Sequence changes in a minibinder against a Saprospira DUF7793 protein

The target is a DUF7793 domain-containing protein from Saprospira.

Target sequence: MKKEVNTDLARVWALSPNLMKEVYYRTKANDIALVREHIRLCHETFGLKKYYITDIRLLKSASREAREYMRNHSGAAAAAIIVGGGLSKMVGNMYMSFSKPLYPTRIFRDEKKAIAWLVEQGAEAPKNMQR

Starting binder sequence: MVEEIKEFLPLLKEAFLDDEPEDAYEFLKQLVDDVRIEIAKLGGEEREEAEKALKEAIEEFLKFAKKVEEERENS

Predicted structure:
């Protein structure tokens, strides 16, 4: 049974019981009200201490307030951030350098490598990749 | 802090080339604001070194951006 939520910022769904994939479909994550609601919906739908693959390839901006809220309230067990080039990569690096996530976090360009790393952190591998 | 500032400069240059100039300048403003908040938490030589590094990085980026924009206008 698949769990899925669509927030104003991203689509989020389970790849395994404790591994979630989220794909941002906005270029800006500056509105704290949207970030708060995004996190609330993820917690309501999936619970806490889950592993996240977070695709921010379309994201060009994330305010300091939004990044700090994510750091303080995500409740993730670990996160792998998928970046593109240009400003997407810069947004990821700003989060790592200035917000300094409270849980293991690493930047990737390759989703398969991101999943592999999260499995090493404790995520259950997606069934599709096990086949 | 000095190391973070130095690491961001080449990435910002890359982003300026790959994205719209206006988006890169908006990002620079956000970066500078974040760095200044972190610098305010420092003291002594560490703060002075970070302030110098930030000033130099901004100056170098603006010089870079001006050169690229002039080259694009002349193409």
């Amino acid at each position: 049974m698949k769990k899925e939520v669509n927030t104003d910022l991203a689509r989020v769904w389970a790849l395994s019981p404790n591994l979630m994939k989220e794909v941002y479909y906005r270029t800006k994550a500056n509105d704290i009200a949207l970030v708060r609601e995004h996190i609330r919906l993820c917690h309501e739908t999936f619970g806490l201490k889950k592993y996240y693959i977070t695709d921010i390839r379309l994201l060009k901006s994330a305010s300091r307030e939004a990044r700090e809220y994510m750091r303080n309230h995500s409740g993730a067990a670990a996160a792998a951030i998928i970046v593109g080039g240009g400003l997407s990569k810069m947004v990821g690096n700003m989060y790592m350098s200035f917000s300094k996530p409270l849980y293991p976090t690493r930047i990737f360009r390759d989703e398969k490598k991101a999943i592999a790393w999260l499995v090493e952190q404790g995520a259950e591998a997606p069934k599709n990749m096990q086949r | 802090m000095v190391e973070e500032i130095k690491e961001f400069l080449p990435l910002l240059k890359e982003a300026f080339l790959d994205d719209e100039p206006e988006d890169a300048y908006e990002f620079l403003k956000q970066l500078v604001d974040d760095v200044r908040i972190e610098i305010a938490k420092l003291g002594g030589e560490e703060r002075e070194e970070a302030e110098k590094a930030l000033k130099e990085a901004i100056e170098e980026f603006l010089k870079f951006a001006k050169k690229v924009e002039e080259e694009r206008e002349n193409s």

All structures, and the effect of every substitution, are computed predictions rather than measurements.

What does Asp19→Phe do in a loop of the starting binder, our first template? It is computed to be strongly unfavorable. Asp19 rests against target Leu87 and hydrogen-bonds to its backbone, which a phenylalanine side chain cannot do. That loss may matter, though the variant cannot be placed reliably on the target.

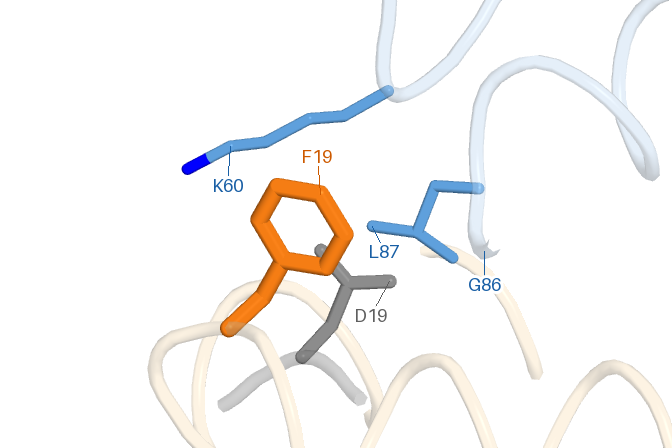
Asp19→Phe, with the old side chain gray, the new one orange, and target Lys60, Gly86 and Leu87 blue. Only one of the repeated predictions is pictured each time, with dashes for its possible hydrogen bonds; the description keeps to bonds found in a majority of the models.

How does Val35→Phe fare in the binder's second helix? It is computed to be neutral, so the template stays. Either side chain meets target Phe98, and the ring finds no new partner while some packing elsewhere disappears.

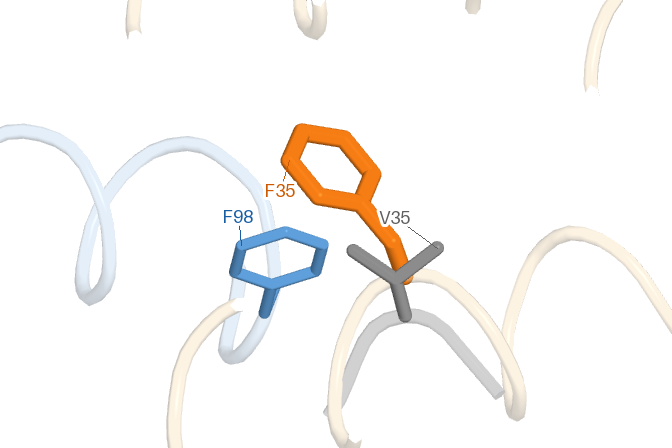
Val35→Phe beside target Phe98.

What follows from pairing Leu11→Phe in the first helix with Ile37→Val in the second? The pair is computed to be unfavorable. Position 11 keeps target Lys89 and Met90, while the shorter valine nearly loses touch with target Arg64. Either substitution could be responsible.

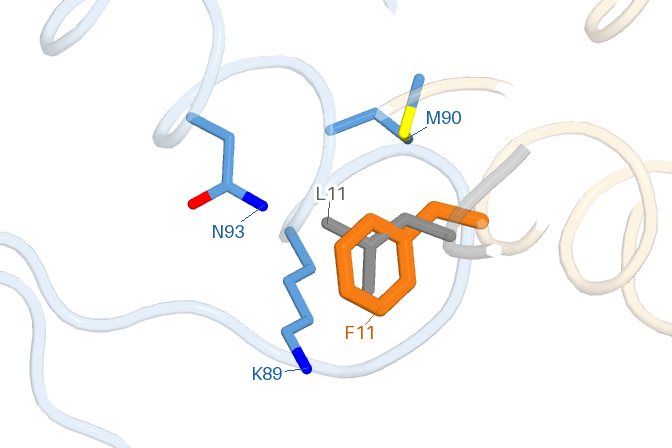
Leu11→Phe with target Lys89, Met90 and Asn93.

And Leu31→Tyr, in the second helix? The prediction hardly moves, and leucine stays. Both residues lie against target Met94 and Phe98, suggesting that this nonpolar patch has room for a ring.

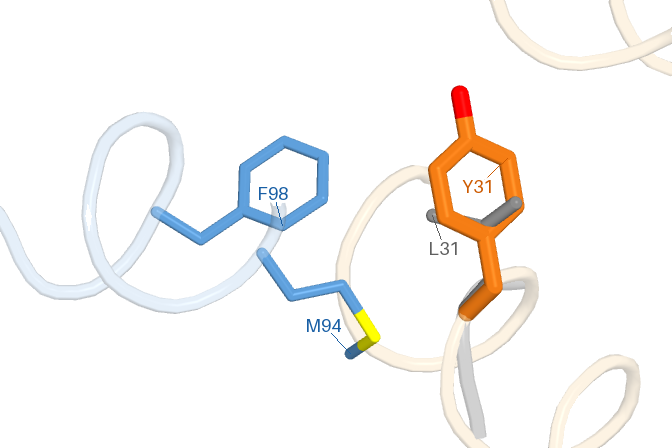
Leu31→Tyr with target Met94 and Phe98.

What if the second helix takes Gln30→Glu and Ile37→Glu together? This step is computed to be unfavorable. In the template, Gln30 hydrogen-bonds to target Ser61 and Ile37 leans on target Arg64. The variant's placement is too uncertain to show what replaces those contacts.

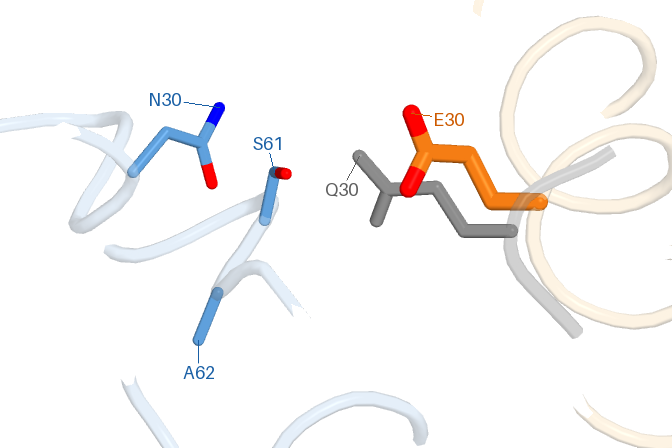
Gln30→Glu near target Asn30, Ser61 and Ala62.

How does Ile37→Tyr compare? It comes out about even and is not kept. Tyrosine preserves the packing against target Arg64. Binder Asp33 gains a salt bridge to that arginine, and binder Gln30 a hydrogen bond to the backbone of target Ala62, with no net benefit.

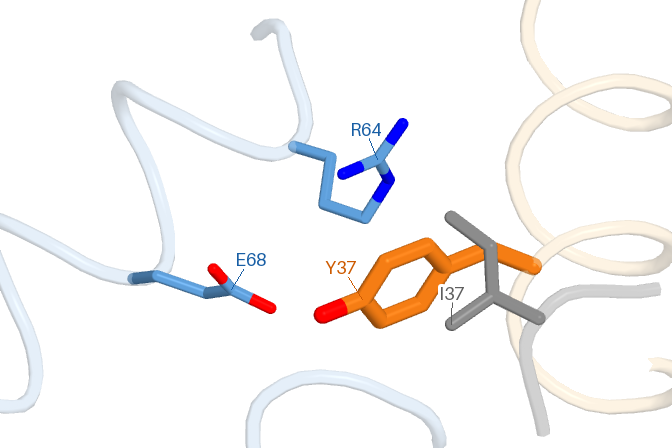
Ile37→Tyr with target Arg64 and Glu68.

What happens with Met1→Ile at the binder's amino terminus? The computed effect is unfavorable. Methionine touches target Phe98, perhaps more easily than a shorter, branched residue could, but the variant yields no dependable arrangement to confirm this.

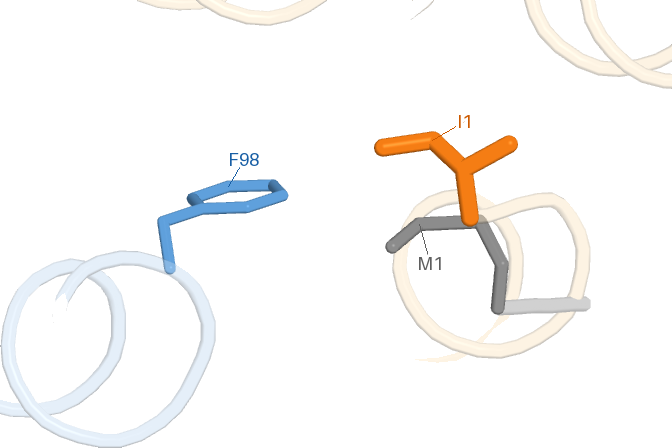
Met1→Ile beside target Phe98.

What about Phe27→Val in the second helix? It is computed to be favorable and enters the template. Valine keeps target Leu87 and Met90, gives up target Val91 and Met94, and picks up target Ser61. Binder Glu26 and Gln30 gain hydrogen bonds to target Asn30, so the smaller side chain may let the helix settle more comfortably.

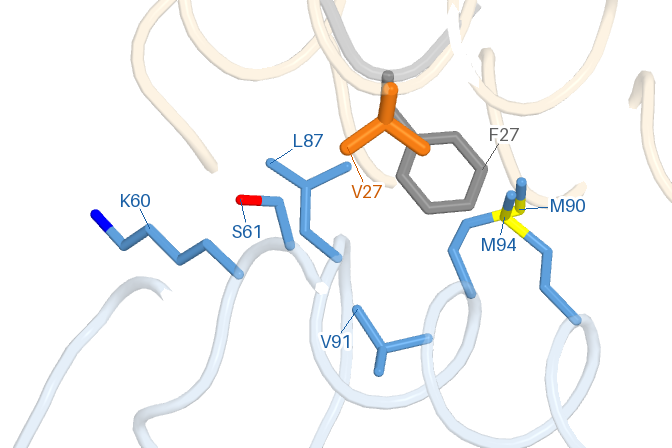
Phe27→Val among target Ser61, Leu87, Met90, Val91 and Met94.

On this template, what do Leu31→Ala and Val35→Phe do? Together they are computed to be unfavorable. Position 35 still meets target Phe98, but Ala31 loses it and retains only target Met94. Since Val35→Phe was neutral on the earlier template, alanine is the likelier cause.

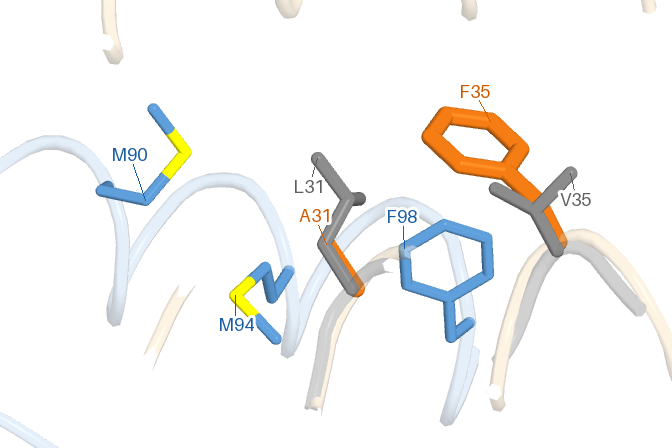
Leu31→Ala and Val35→Phe with target Met90, Met94 and Phe98.

How does Phe8→Tyr, in the first helix, fare alongside Ile37→Arg? The prediction is unfavorable. Tyr8 keeps the ring's packing and adds hydrogen bonds to target Ser97 and the backbone of target Asn93 and Met94. Arg37 puts a positive charge beside target Arg64, whose salt bridge shifts from binder Asp34 to Asp33. This step cannot separate the two effects.

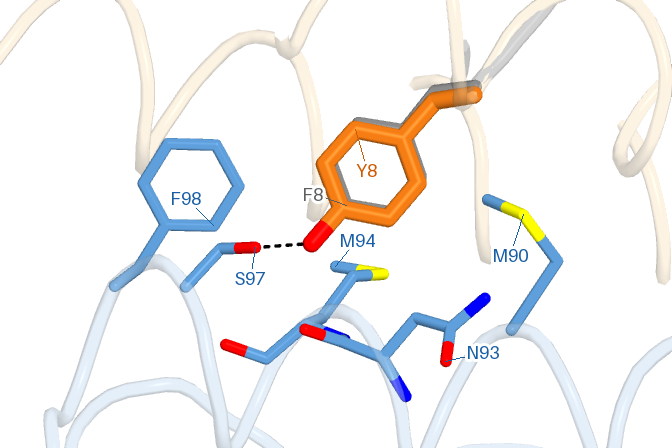
Phe8→Tyr with target Met90, Asn93, Met94, Ser97 and Phe98.

What does Leu31→Met do? It is computed to be unfavorable. Methionine keeps target Met94 but trades target Phe98 for Met90. Alanine also lost that ring while the tolerated tyrosine held it, which suggests that position 31 needs to reach it.

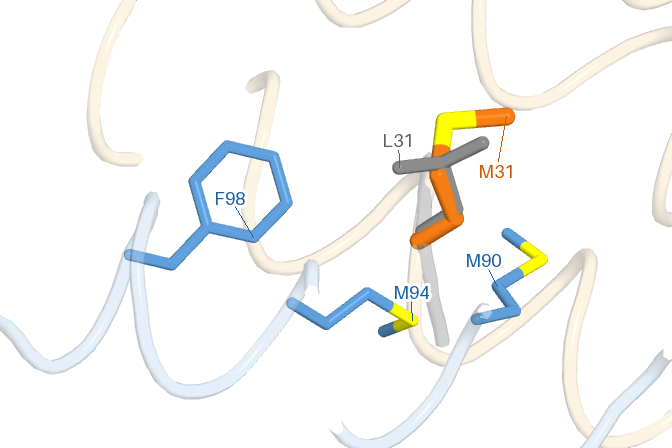
Leu31→Met among target Met90, Met94 and Phe98.

What if Leu11→Phe accompanies Glu26→Trp in the second helix? The combination is computed to be highly unfavorable. Tryptophan contacts target Asn30 and Ser61 but forfeits glutamate's salt bridge to target Lys28 and hydrogen bond to target Asn30. Binder Phe11 holds target Lys89 but loses Met90. Either substitution could carry the cost.

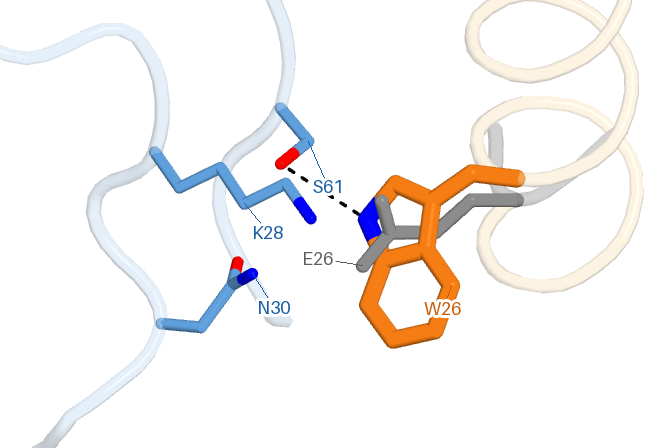
Glu26→Trp with target Lys28, Asn30 and Ser61.

Back in the loop, how does Asp19→Leu fare? The computed result is strongly unfavorable, with no trustworthy placement. In this template Asp19 pairs with target Lys60 as well as bonding to the backbone of target Leu87. Neither leucine nor phenylalanine can supply such polar contacts, a plausible reason for both results.

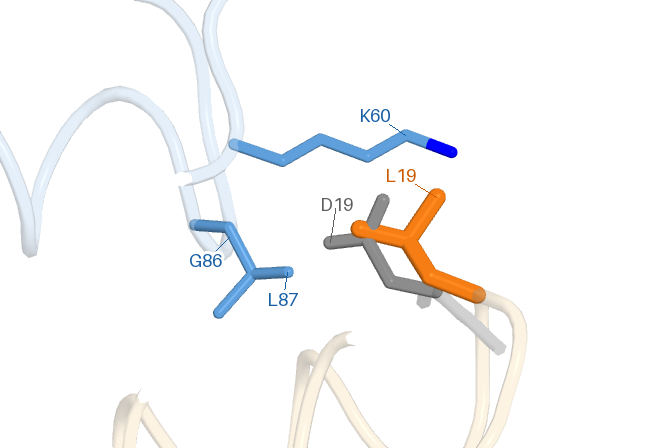
Asp19→Leu near target Lys60, Gly86 and Leu87.

What does Phe8→Tyr do alone? It is computed to be unfavorable. Tyrosine hydrogen-bonds to target Ser97 and the backbone of target Asn93, but no longer packs against that serine. The new bonds may not repay the cost of taking a hydroxyl out of water.

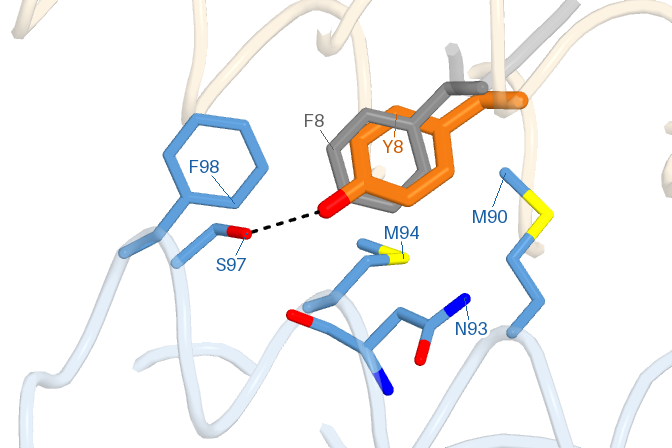
Phe8→Tyr amid target Met90, Asn93, Met94, Ser97 and Phe98.

And Ala24→Val in the second helix? This substitution is computed to be favorable and is carried forward. Alanine only grazes target Leu87, whereas valine sits against it, probably filling a small hydrophobic gap. Binder Glu14 also gains a salt bridge to target Lys89.

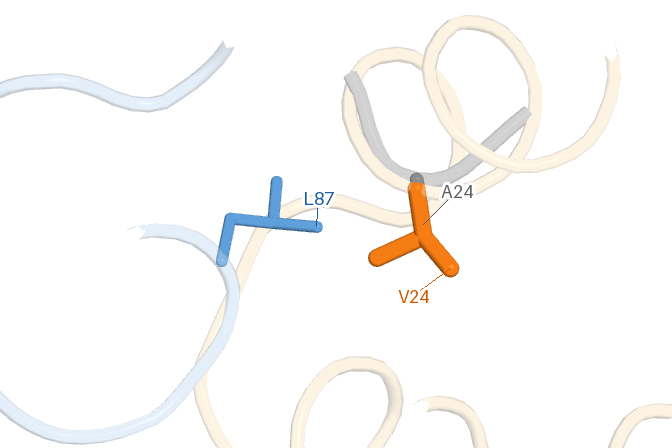
Ala24→Val beside target Leu87.

What comes of Gln30→Glu by itself? The computed effect is negligible, and glutamine stays. Both side chains merely brush the target here, around its Ser63 and Met94. This points toward Ile37→Glu as the liability in the earlier pair, although the template has since changed.

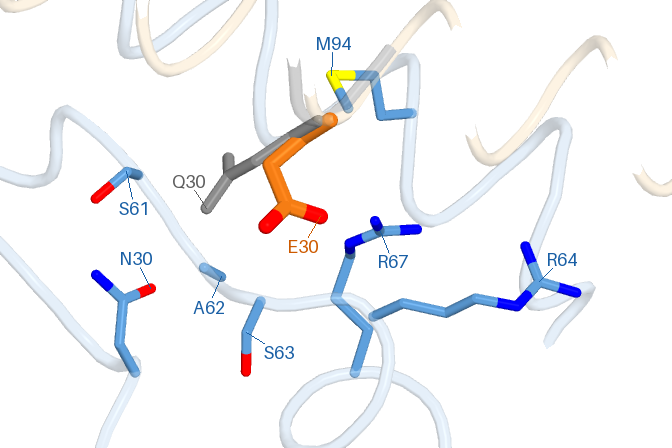
Gln30→Glu near target Asn30, Ser61, Ser63, Arg64, Arg67 and Met94.

How do Gln30→Ile and Asp34→Leu fare in the second helix? They are computed to be very unfavorable. Ile30 gains packing against target Met94, and Leu34 lies against target Arg64 and Phe98, but aspartate's salt bridge to target Arg67 is gone. Losing that charge pair is a likely cause, though neither substitution is tested alone.

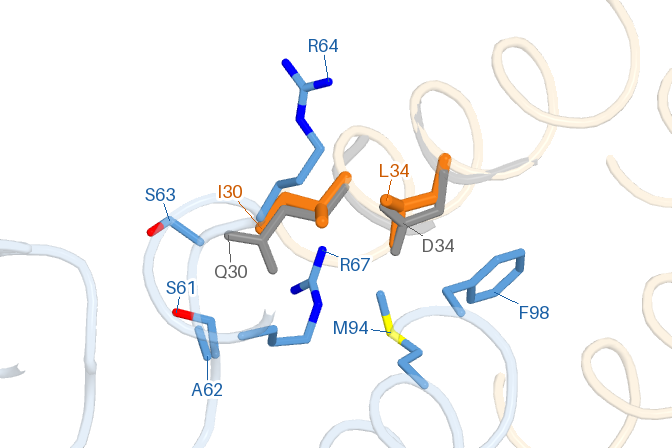
Gln30→Ile and Asp34→Leu with target Arg64, Arg67, Met94 and Phe98.

What about Glu7→Phe with Asp18→Glu, both in the first helix? The pair is computed to be favorable, and both join the template. Glu7 had no lasting target contact, while Phe7 rests on target Asn93. Glu18 preserves aspartate's packing and backbone hydrogen bond with target Gly86. The added ring contact may help, but the credit cannot be divided.

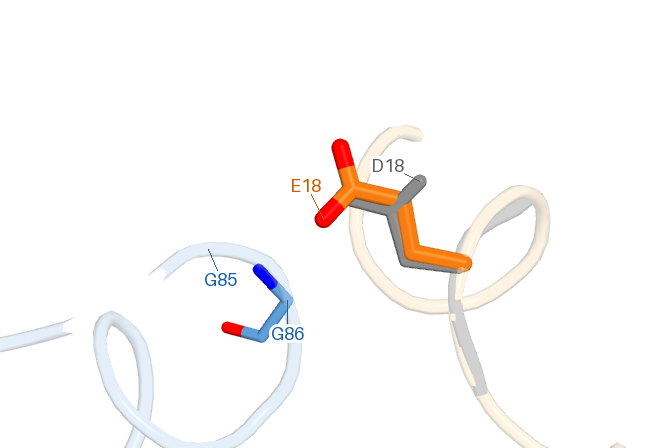
Asp18→Glu with target Gly85 and Gly86.

What does Asp23→Trp do in the second helix? It is computed to be unfavorable. Aspartate only skims target Lys60 and Leu87, whereas tryptophan lies against target Thr27, Lys28 and Lys60. These added contacts do not explain the result.

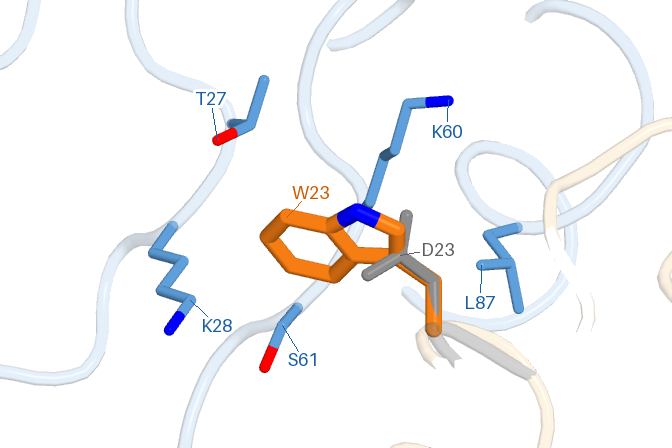
Asp23→Trp near target Thr27, Lys28, Lys60, Ser61 and Leu87.

The best design overall carries Glu7→Phe, Asp18→Glu, Ala24→Val and Phe27→Val. It is computed to be far more favorable than the start, with a confidently modelled interface.

Final binder sequence: MVEEIKFFLPLLKEAFLEDEPEDVYEVLKQLVDDVRIEIAKLGGEEREEAEKALKEAIEEFLKFAKKVEEERENS

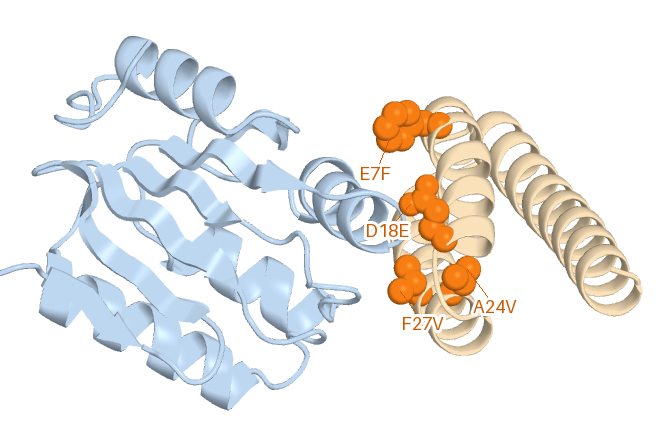
The final complex, with the target pale blue, the binder pale orange, and side chains that differ from the start as orange spheres.

The predictions favor a binder that covers the target's nonpolar Leu87, Met90, Met94 and Phe98 with carefully sized side chains. On the binder, that means phenylalanine at 8, valines at 24 and 27, and leucine or tyrosine at 31, supported by Met1 and Leu11. Binder Phe7 and Glu18 are favored as a pair, and positions 35 and 37 tolerate an aromatic ring without benefit.

Around this core, the predictions favor acidic binder residues facing the target's positive charges: Asp19 at target Lys60 and the Leu87 backbone, and, on the less direct evidence of paired substitutions, Asp34 at target Arg64 and Arg67 and Glu26 at target Lys28. They argue against replacing those acids with hydrophobic residues, adding a hydroxyl at binder position 8, putting tryptophan at 23, or choosing a side chain at 31 that misses target Phe98.